# Fitting an antibody to an acidic loop of a DUF2095 protein

A glutamate sits in a loop at the heart of this site, with more acidic residues on one side and a hydrophobic patch on the other. The target is a DUF2095 domain-containing protein from the TACK group, and the binder is an antibody Fv. All structures and binding effects here come from computation, not measurement.

Target: MSEWARRAHHYLNVTGRLRGFRNLSEGQRYEVIREGILEFMRDNPIGEDEAEEALEWFLARRKIHEARVFAKVMGLRIGRRRV

Starting design: VH: QVQLVESGGGVVQPGRSLRLSCAASGFTFSDYNMHWIRQSPGKGLEWVAIIQFVEGIRYYADSVKGRFTISRDNSKNTLYLQMNSLRAEDTAVYYCAKDRRRGGGPGGALDVWGQGTTVTVSS VL: DIQMTQSPSTLSTSVGDRVTITCRASQSISTRLAWYQQKPGKAPKLLIYKASNLQSGVPSRFSGSGSGTEFTLTISSLQPDDFATYYCQQYNKLTTFGQGTKLEIK

Folding the sequences together gives this model.
């Protein structure tokens, strides 16, 4: 269970980053999530041992845009069976 | 073959600014997190800043937050440290250092270090 | 922040001795710990990463052990080239260095 990933997702919601999300293109959706994740990370650094757990948390809850952004930012691979 | 070379150090008065550069060669610079570390007389090694391989993710020690900016130019294989509002306690040898591992979170063992550039802040 | 405390601060020893330097973290860092050797006027040199992995080109008399909060660097038989200052570094969350251990000739 990743507390960091849960808090990152909560941050996106409470800061209004997801307002109008469904009306955005896939490219715009990616950028909105990227901006929010990077903003959260600046004040909430994640440890190496936590990063894979956080990715798994996003994937398990079908937070696909967050998972893709996070994996790219952290240099992680998304498992074939999970994507 | 892998090499880091710092430059831009010097003697400046308190309140002034300096920009340090770190020229990298012998590896794919854009794949690696990069670090600035400083060392002053009577103190050991002190972490200053980290920039991840993804531009836009930067972290600073509390002692320099708001005054220093780490940045990178991947097209020039160069790491920078902009140091504003310098204080006497910023006097140190400044090293740039390469994370051993490609990518990853902000932190890692540092397998290559430059020889350092000296910053002296005094009246 | 994760604080790193080394002991001893200074160690007087002789060529041929077995040397142990300890590093303690204020919270668990798993095995995300590195050891560095530094000689006067030179940049630090990586010796050990992941607590126990020897960096390429480092003599086999150096070894590391530990996990969680307690870590050791061991030099099995001290050589003249080994008199230096040694630093530990955690890299589990950002990074923090220990204050150093100076290894001096007795």
């Amino acid at each position: 269970m990743s507390e960091w990933a849960r808090r990152a997702h909560h941050y996106l919601n409470v800061t209004g980053r997801l307002r109008g999300f469904r009306n955005l293109s896939e490219g715009q959706r990616y950028e909105v999530i990227r901006e929010g994740i990077l903003e959260f990370m600046r004040d909430n650094p994640i440890g190496e041992d936590e990063a894979e757990e956080a990715l798994e948390w996003f994937l398990a809850r079908r937070k696909i845009h967050e998972a893709r952004v996070f994996a790219k930012v952290m240099g992680l691979r998304i498992g074939r069976r999970r994507v | 073959q892998v090499q880091l070379v710092e430059s831009g150090g010097g003697v400046v008065q308190p309140g002034r600014s300096l920009r340090l550069s770190c020229a990298a060669s012998g590896f794919t610079f854009s794949d690696y997190n990069m670090h600035w570390i400083r060392q002053s007389p009577g103190k050991g090694l002190e972490w200053v800043a980290i920039i991840q391989f993804v531009e836009g993710i930067r972290y600073y020690a509390d002692s320099v937050k708001g005054r220093f900016t780490i940045s990178r130019d991947n097209s020039k294989n160069t790491l920078y440290l902009q140091m504003n509002s310098l204080r006497a306690e910023d006097t140190a040898v400044y090293y740039c250092a390469k994370d051993r591992r490609r990518g990853g979170g902000p932190g890692g063992a540092l397998d290559v270090w430059g020889q350092g550039t000296t910053v002296t802040v005094s009246s | 922040d994760i604080q790193m405390t080394q002991s001893p601060s200074t160690l007087s020893t002789s060529v041929g001795d077995r040397v142990t330097i300890t590093c303690r973290a204020s919270q668990s860092i798993s095995t995300r710990l590195a050891w560095y050797q530094q000689k006067p006027g030179k940049a630090p040199k990586l010796l050990i990463y992941k607590a126990s992995n020897l960096q390429s080109g480092v003599p086999s008399r150096f070894s590391g052990s530990g996990s969680g909060t307690e870590f050791t660097l061991t030099i099995s038989s001290l050589q003249p080239d080994d008199f230096a200052t040694y630093y530990c570094q955690q890299y589990n969350k950002l990074t923090t260095f220990g204050q150093g251990t100076k290894l001096e000739i007795k």

Numbering runs sequentially along each chain. Initially, that glutamate, target E48, forms salt bridges with heavy-chain R101 and light-chain R32, while heavy-chain F53, V54 and I57 gather around target V73.

## Trial 1: heavy-chain G108->S

Is binding impaired by G108->S?

Result: Yes, it is predicted to be impaired. This CDR-H3 glycine has no stable target contact, and the serine variant cannot be placed reliably, so contacts do not explain the loss.

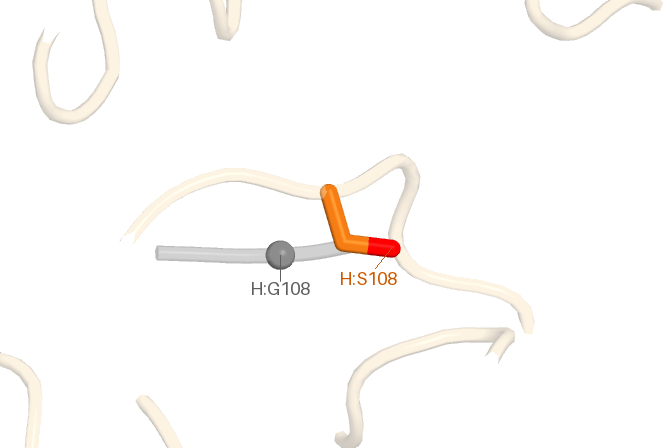
Heavy-chain G108->S, with no target residue near enough to draw; close-ups show old side chains gray, new ones orange and target residues blue. Here and below, any dashes link polar atoms that lie close in one sampled model; a bond that most other predictions lack is treated as absent in the text.

## Trial 2: light-chain K93->N

How does K93->N compare with the running best in affinity?

Result: Its predicted affinity falls short. The CDR-L3 lysine forms a salt bridge with target E50. Neutral asparagine cannot, but its binding mode is uncertain, leaving the cause open.

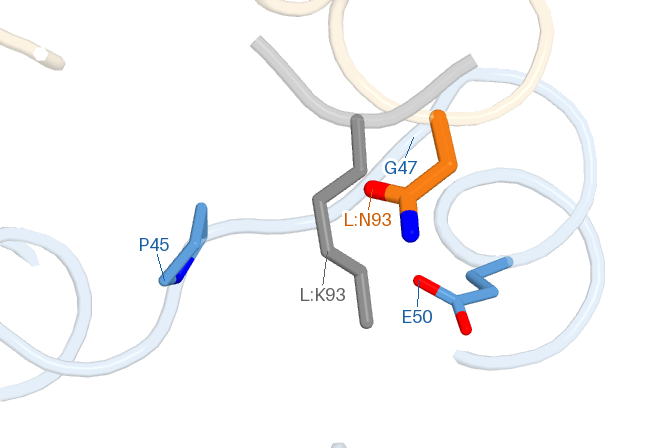
Light-chain K93->N beside target P45, G47 and E50.

## Trial 3: heavy-chain G104->L

If you introduce G104->L, does binding go down?

Result: Yes, computed binding drops. This CDR-H3 glycine makes a backbone-to-backbone hydrogen bond with target M74. The variant finds no dependable fit, perhaps because leucine hinders that close approach.

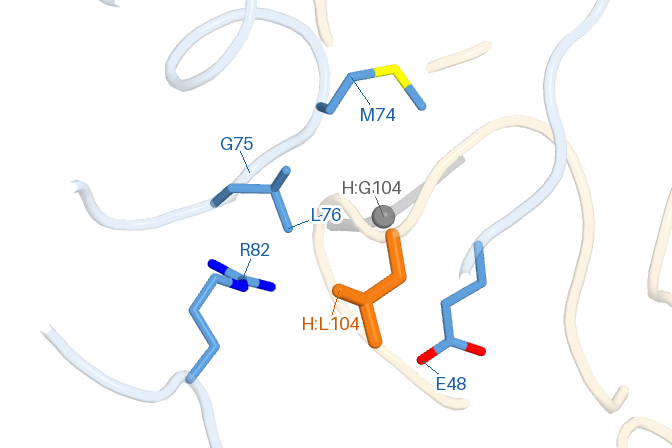
Heavy-chain G104->L near target M74, G75 and L76.

## Trial 4: heavy-chain F53->R and R100->E, light-chain K93->S

Do these substitutions make a better binder?

Result: No, a worse one is predicted. They remove F53's ring from target V73 and K93's charge from target E50; R100 has no lasting contact. The new geometry is unresolved, and no single substitution can be blamed.

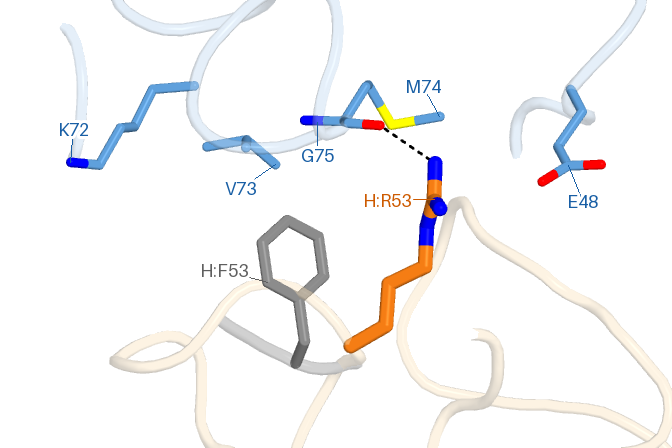
Heavy-chain F53->R near target V73, M74 and G75.

## Trial 5: light-chain K93->D

Does K93->D impair binding?

Result: Yes, in the model it does. Aspartate puts a negative charge where lysine pairs with target E50. Repulsion is plausible, though no trustworthy structure confirms it.

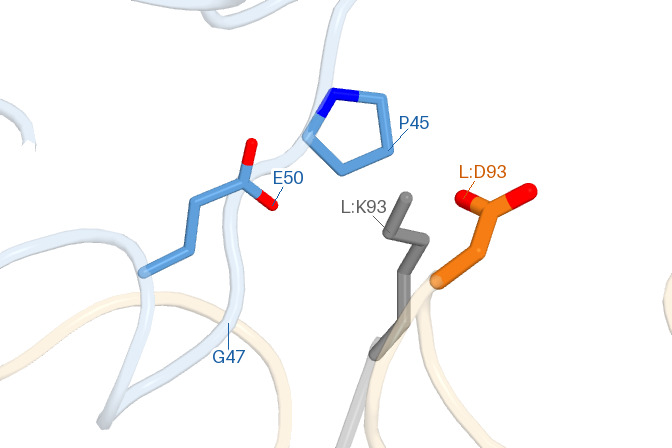
Light-chain K93->D beside target P45, G47 and E50.

## Trial 6: heavy-chain D99->R

How does D99->R measure up against the running best?

Result: It far outperforms the starting design in predicted affinity and becomes the running best. The CDR-H3 aspartate has no steady contact, and arginine only grazes target E48.

Nearby, heavy-chain R101 switches its salt bridge from target E48 to E52, heavy-chain G105 gains a backbone-to-backbone hydrogen bond with target E48, and heavy-chain P106 settles against target I46. Exchanging negative charge for positive probably suits this acidic surface.

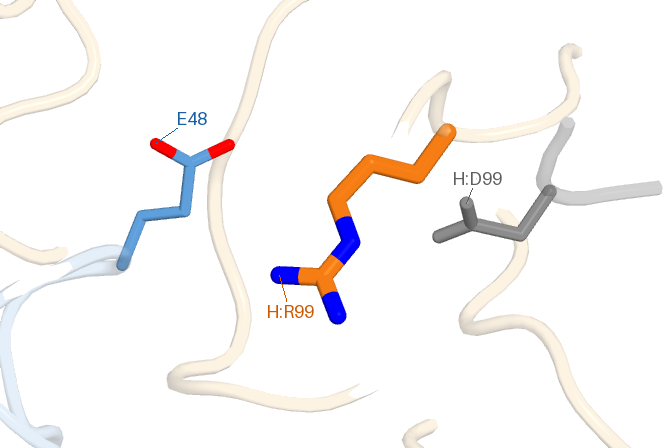
Heavy-chain D99->R beside target E48.

## Trial 7: heavy-chain G107->L and G108->V, light-chain N92->T

If you introduce these together, does binding go down?

Result: Yes, predicted binding drops steeply. All three original residues brush target E48, and the variant has no convincing placement. Hydrophobic bulk may crowd the acidic loop, though the effects cannot be separated.

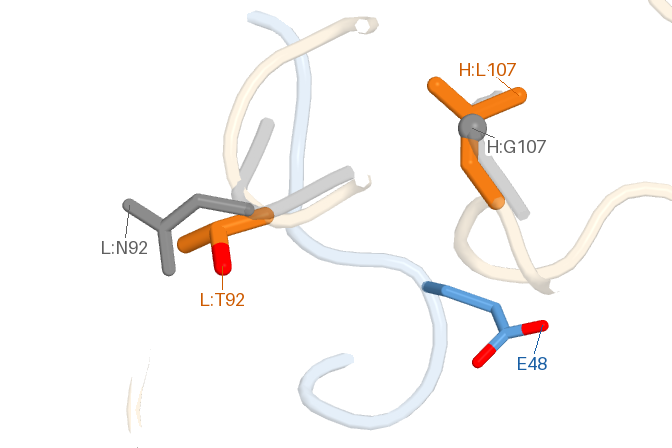
Light-chain N92->T and heavy-chain G107->L, overlaid on the earlier pose near target E48.

## Trial 8: heavy-chain I57->E

Does I57->E make a better binder?

Result: No, a far worse one, by prediction. This CDR-H2 isoleucine rests against target L38, M41 and R42. The variant's position is uncertain, but a carboxylate probably suits that largely hydrophobic helix face poorly.

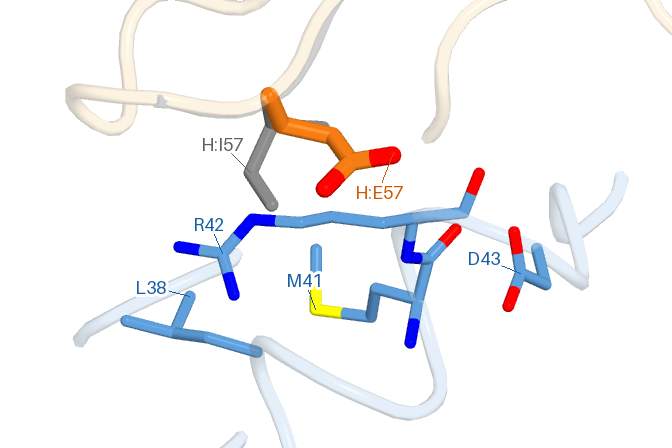
Heavy-chain I57->E, overlaid on the earlier pose near target L38, M41 and R42.

## Trial 9: light-chain K93->P

Is binding impaired by K93->P?

Result: Not at all; predicted binding is enhanced, and proline joins the running best. Lysine lies against target P45 and pairs with target E50. Proline gives up the salt bridge but nestles against both P45 and I46, suggesting that nonpolar fit or a stiffer loop outweighs charge here.

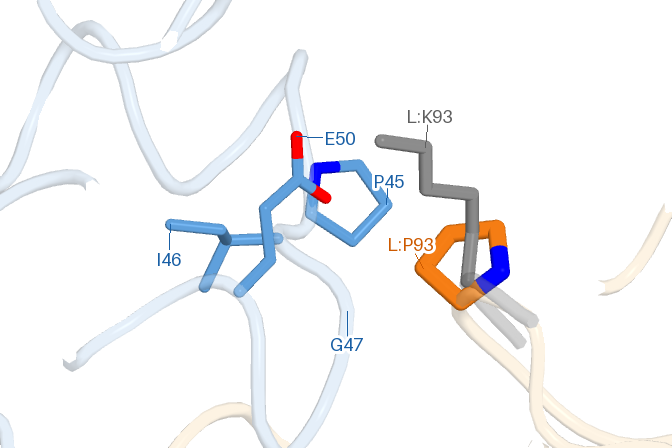
Light-chain K93->P beside target P45, I46 and E50.

## Trial 10: light-chain K50->Y

How does K50->Y compare with the running best?

Result: Its computed affinity falls far short. The CDR-L2 lysine only skims target D49. Tyrosine hydrogen-bonds to target E48, but heavy-chain G105 loses its backbone bond to that residue. That loss, or the missing positive charge, may outweigh the gain.

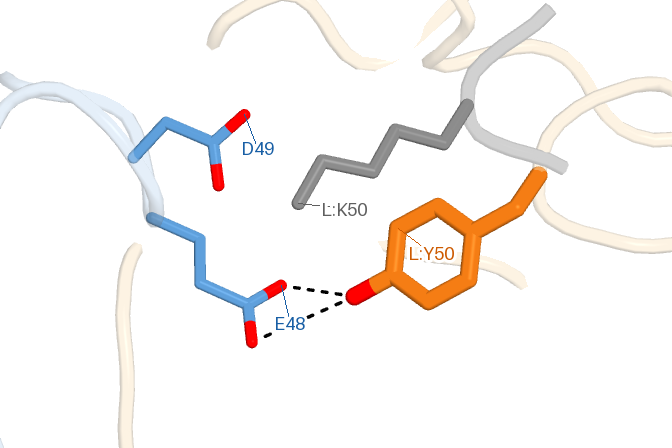
Light-chain K50->Y beside target E48 and D49.

## Trial 11: heavy-chain Q52->H, P106->S and G108->S

With these substitutions, does binding go down?

Result: Yes, modelled binding drops. Like glutamine, H52 makes only glancing contacts. S106 trades packing against target I46 for a backbone hydrogen bond, and S108 bonds to target E48, while heavy-chain G105 loses its backbone bond there. New hydrogen bonds do not guarantee a gain.

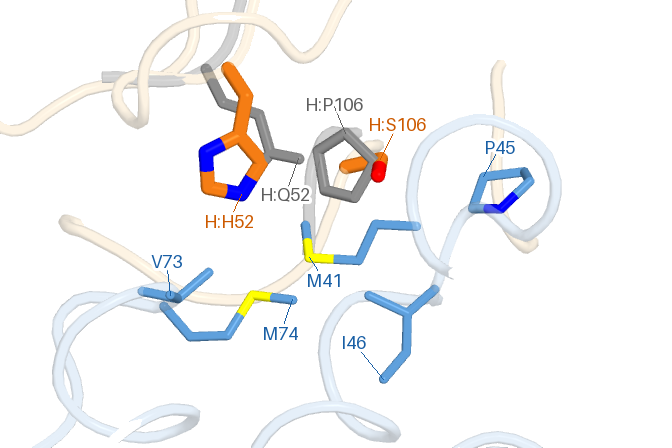
Heavy-chain P106->S and Q52->H near target M41, I46 and M74.

## Trial 12: heavy-chain G103->S and P106->V, light-chain P93->S

Does this combination make a better binder?

Result: No, a far worse one is expected. S103 meets target G75, and V106 meets target P45 and bonds to the I46 backbone. However, light-chain S93 loses proline's contact with target I46, and heavy-chain G105 loses its backbone bond to target E48. Either loss could contribute.

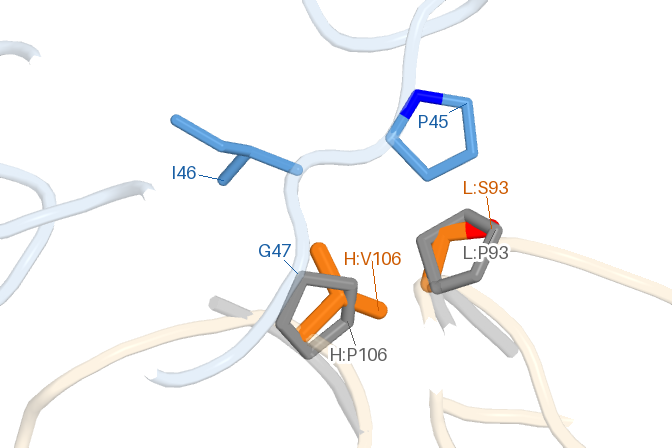
Light-chain P93->S and heavy-chain P106->V near target P45, I46 and G47.

## Trial 13: heavy-chain P106->S, G108->S and A109->G

Is binding impaired by these substitutions?

Result: No, predicted binding is enhanced, and all three enter the running best. The pose shifts: position 106 leaves target I46 to hydrogen-bond with E52, and position 108 goes from brushing target E48 to bonding with D49. G109 loses alanine's faint contact with target E48, which now engages heavy-chain N33, H35 and I50. Heavy-chain R101 loses its salt bridge.

Both serines also appear in trial 11, so context matters. Glycine's flexibility may permit the shift, but that trial also differs at heavy-chain position 52.

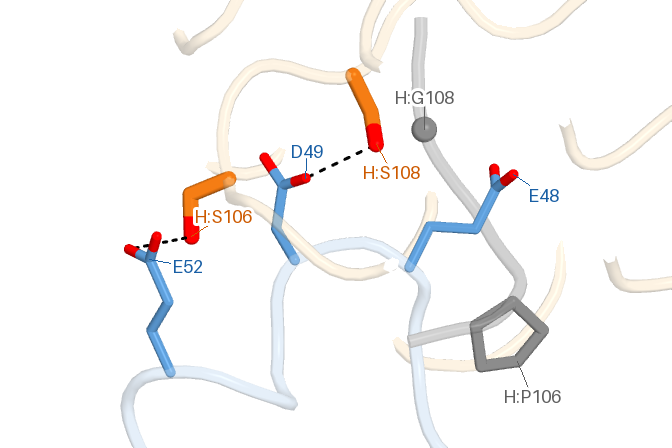
Heavy-chain P106->S and G108->S near target E48, D49 and E52, with the old binder overlaid on the new pose.

## Trial 14: heavy-chain Q52->L and S108->K, light-chain P93->H

How does this variant compare with the running best?

Result: It falls short in predicted affinity. L52 sits more closely against target M74, and H93 hydrogen-bonds to target E50. But K108 forfeits serine's bonds to target D49, heavy-chain R99 loses its bond to the target E48 backbone, and light-chain R32 loses its salt bridge with target E50. These losses probably dominate.

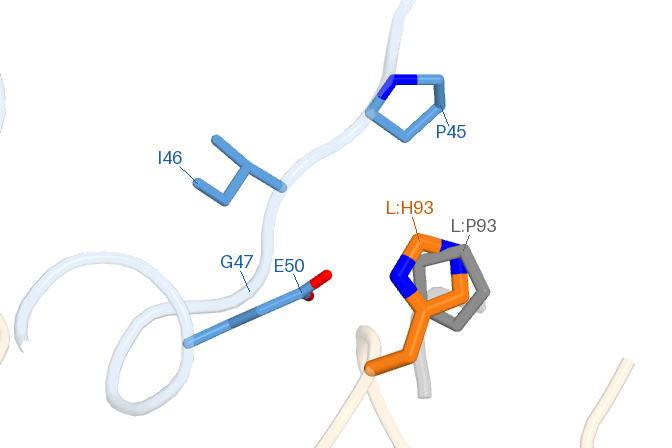
Light-chain P93->H beside target P45 and E50.

## Trial 15: heavy-chain F53->Y

If you introduce F53->Y, does binding go down?

Result: Yes, it is computed to drop. The CDR-H2 phenylalanine leans on target M74, whereas tyrosine hydrogen-bonds to the target G75 backbone. The hydrophobic contact seems more valuable.

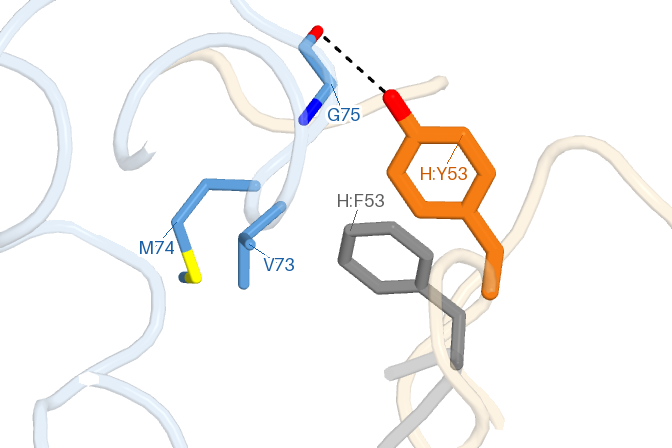
Heavy-chain F53->Y beside target V73, M74 and G75.

## Trial 16: light-chain P93->A

Does P93->A make a better binder?

Result: No, predicted binding is about the same, so proline stays. Alanine gives up target P45 and just reaches G47, while light-chain R32 exchanges its salt bridge with target E50 for a bond to the D49 backbone. The ring appears dispensable.

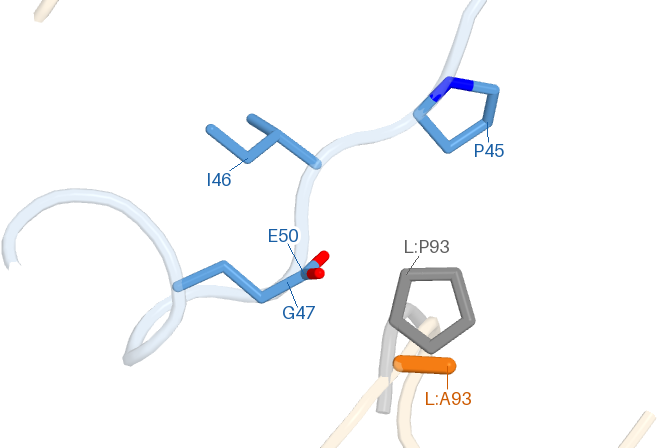
Light-chain P93->A beside target P45, G47 and E50.

## Trial 17: light-chain R32->Y

Is binding impaired by R32->Y?

Result: Yes, the predicted impairment is large. The CDR-L1 arginine lies against target D49 and E50 and forms salt bridges with E50 and E53. Tyrosine keeps only the D49 contact, suggesting that the charge is crucial.

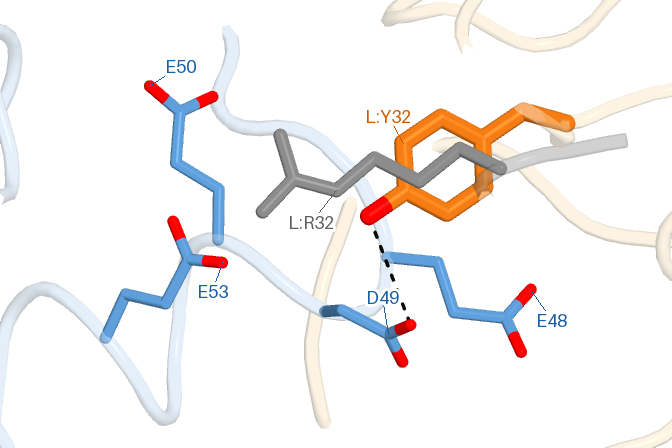
Light-chain R32->Y beside target D49, E50 and E53.

## What this target wants

The best design comes from trial 13 and is predicted to bind far better than the start. It carries heavy-chain D99->R, P106->S, G108->S and A109->G, plus light-chain K93->P.

Final design: VH: QVQLVESGGGVVQPGRSLRLSCAASGFTFSDYNMHWIRQSPGKGLEWVAIIQFVEGIRYYADSVKGRFTISRDNSKNTLYLQMNSLRAEDTAVYYCAKRRRRGGGSGSGLDVWGQGTTVTVSS VL: DIQMTQSPSTLSTSVGDRVTITCRASQSISTRLAWYQQKPGKAPKLLIYKASNLQSGVPSRFSGSGSGTEFTLTISSLQPDDFATYYCQQYNPLTTFGQGTKLEIK

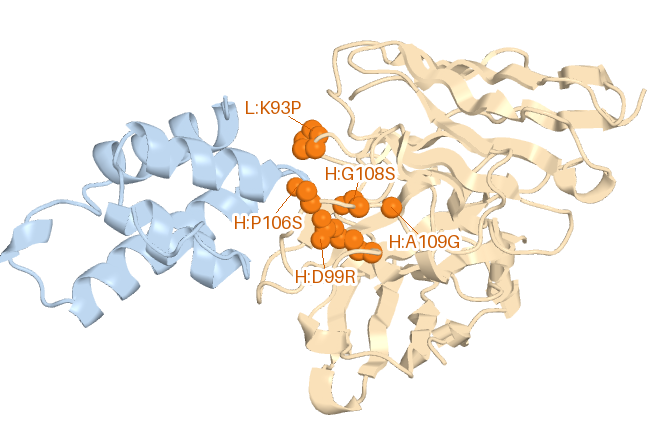
The final complex, with the target pale blue, the binder pale orange and substituted side chains as orange spheres.

The predictions favor positive charge facing the acidic stretch: heavy-chain R99 at target E48 and D49, and light-chain R32 at target E50 and E53. Heavy-chain N33 and H35 add hydrogen bonds, as do S106 and S108, favored in combination with G109.

They also favor nonpolar side chains alongside: heavy-chain F53, V54 and I57 against target M74, V73 and M41, and proline or alanine at light-chain position 93. Heavy-chain Y59 and light-chain L94 cover target P45.

They disfavor acids at heavy-chain 57 and 99 or light-chain 93, tyrosine in place of heavy-chain F53 or light-chain R32 or K50, and bulk at heavy-chain G104. Large side chains at heavy-chain 107 and 108 also look risky, although they are tested only in combinations.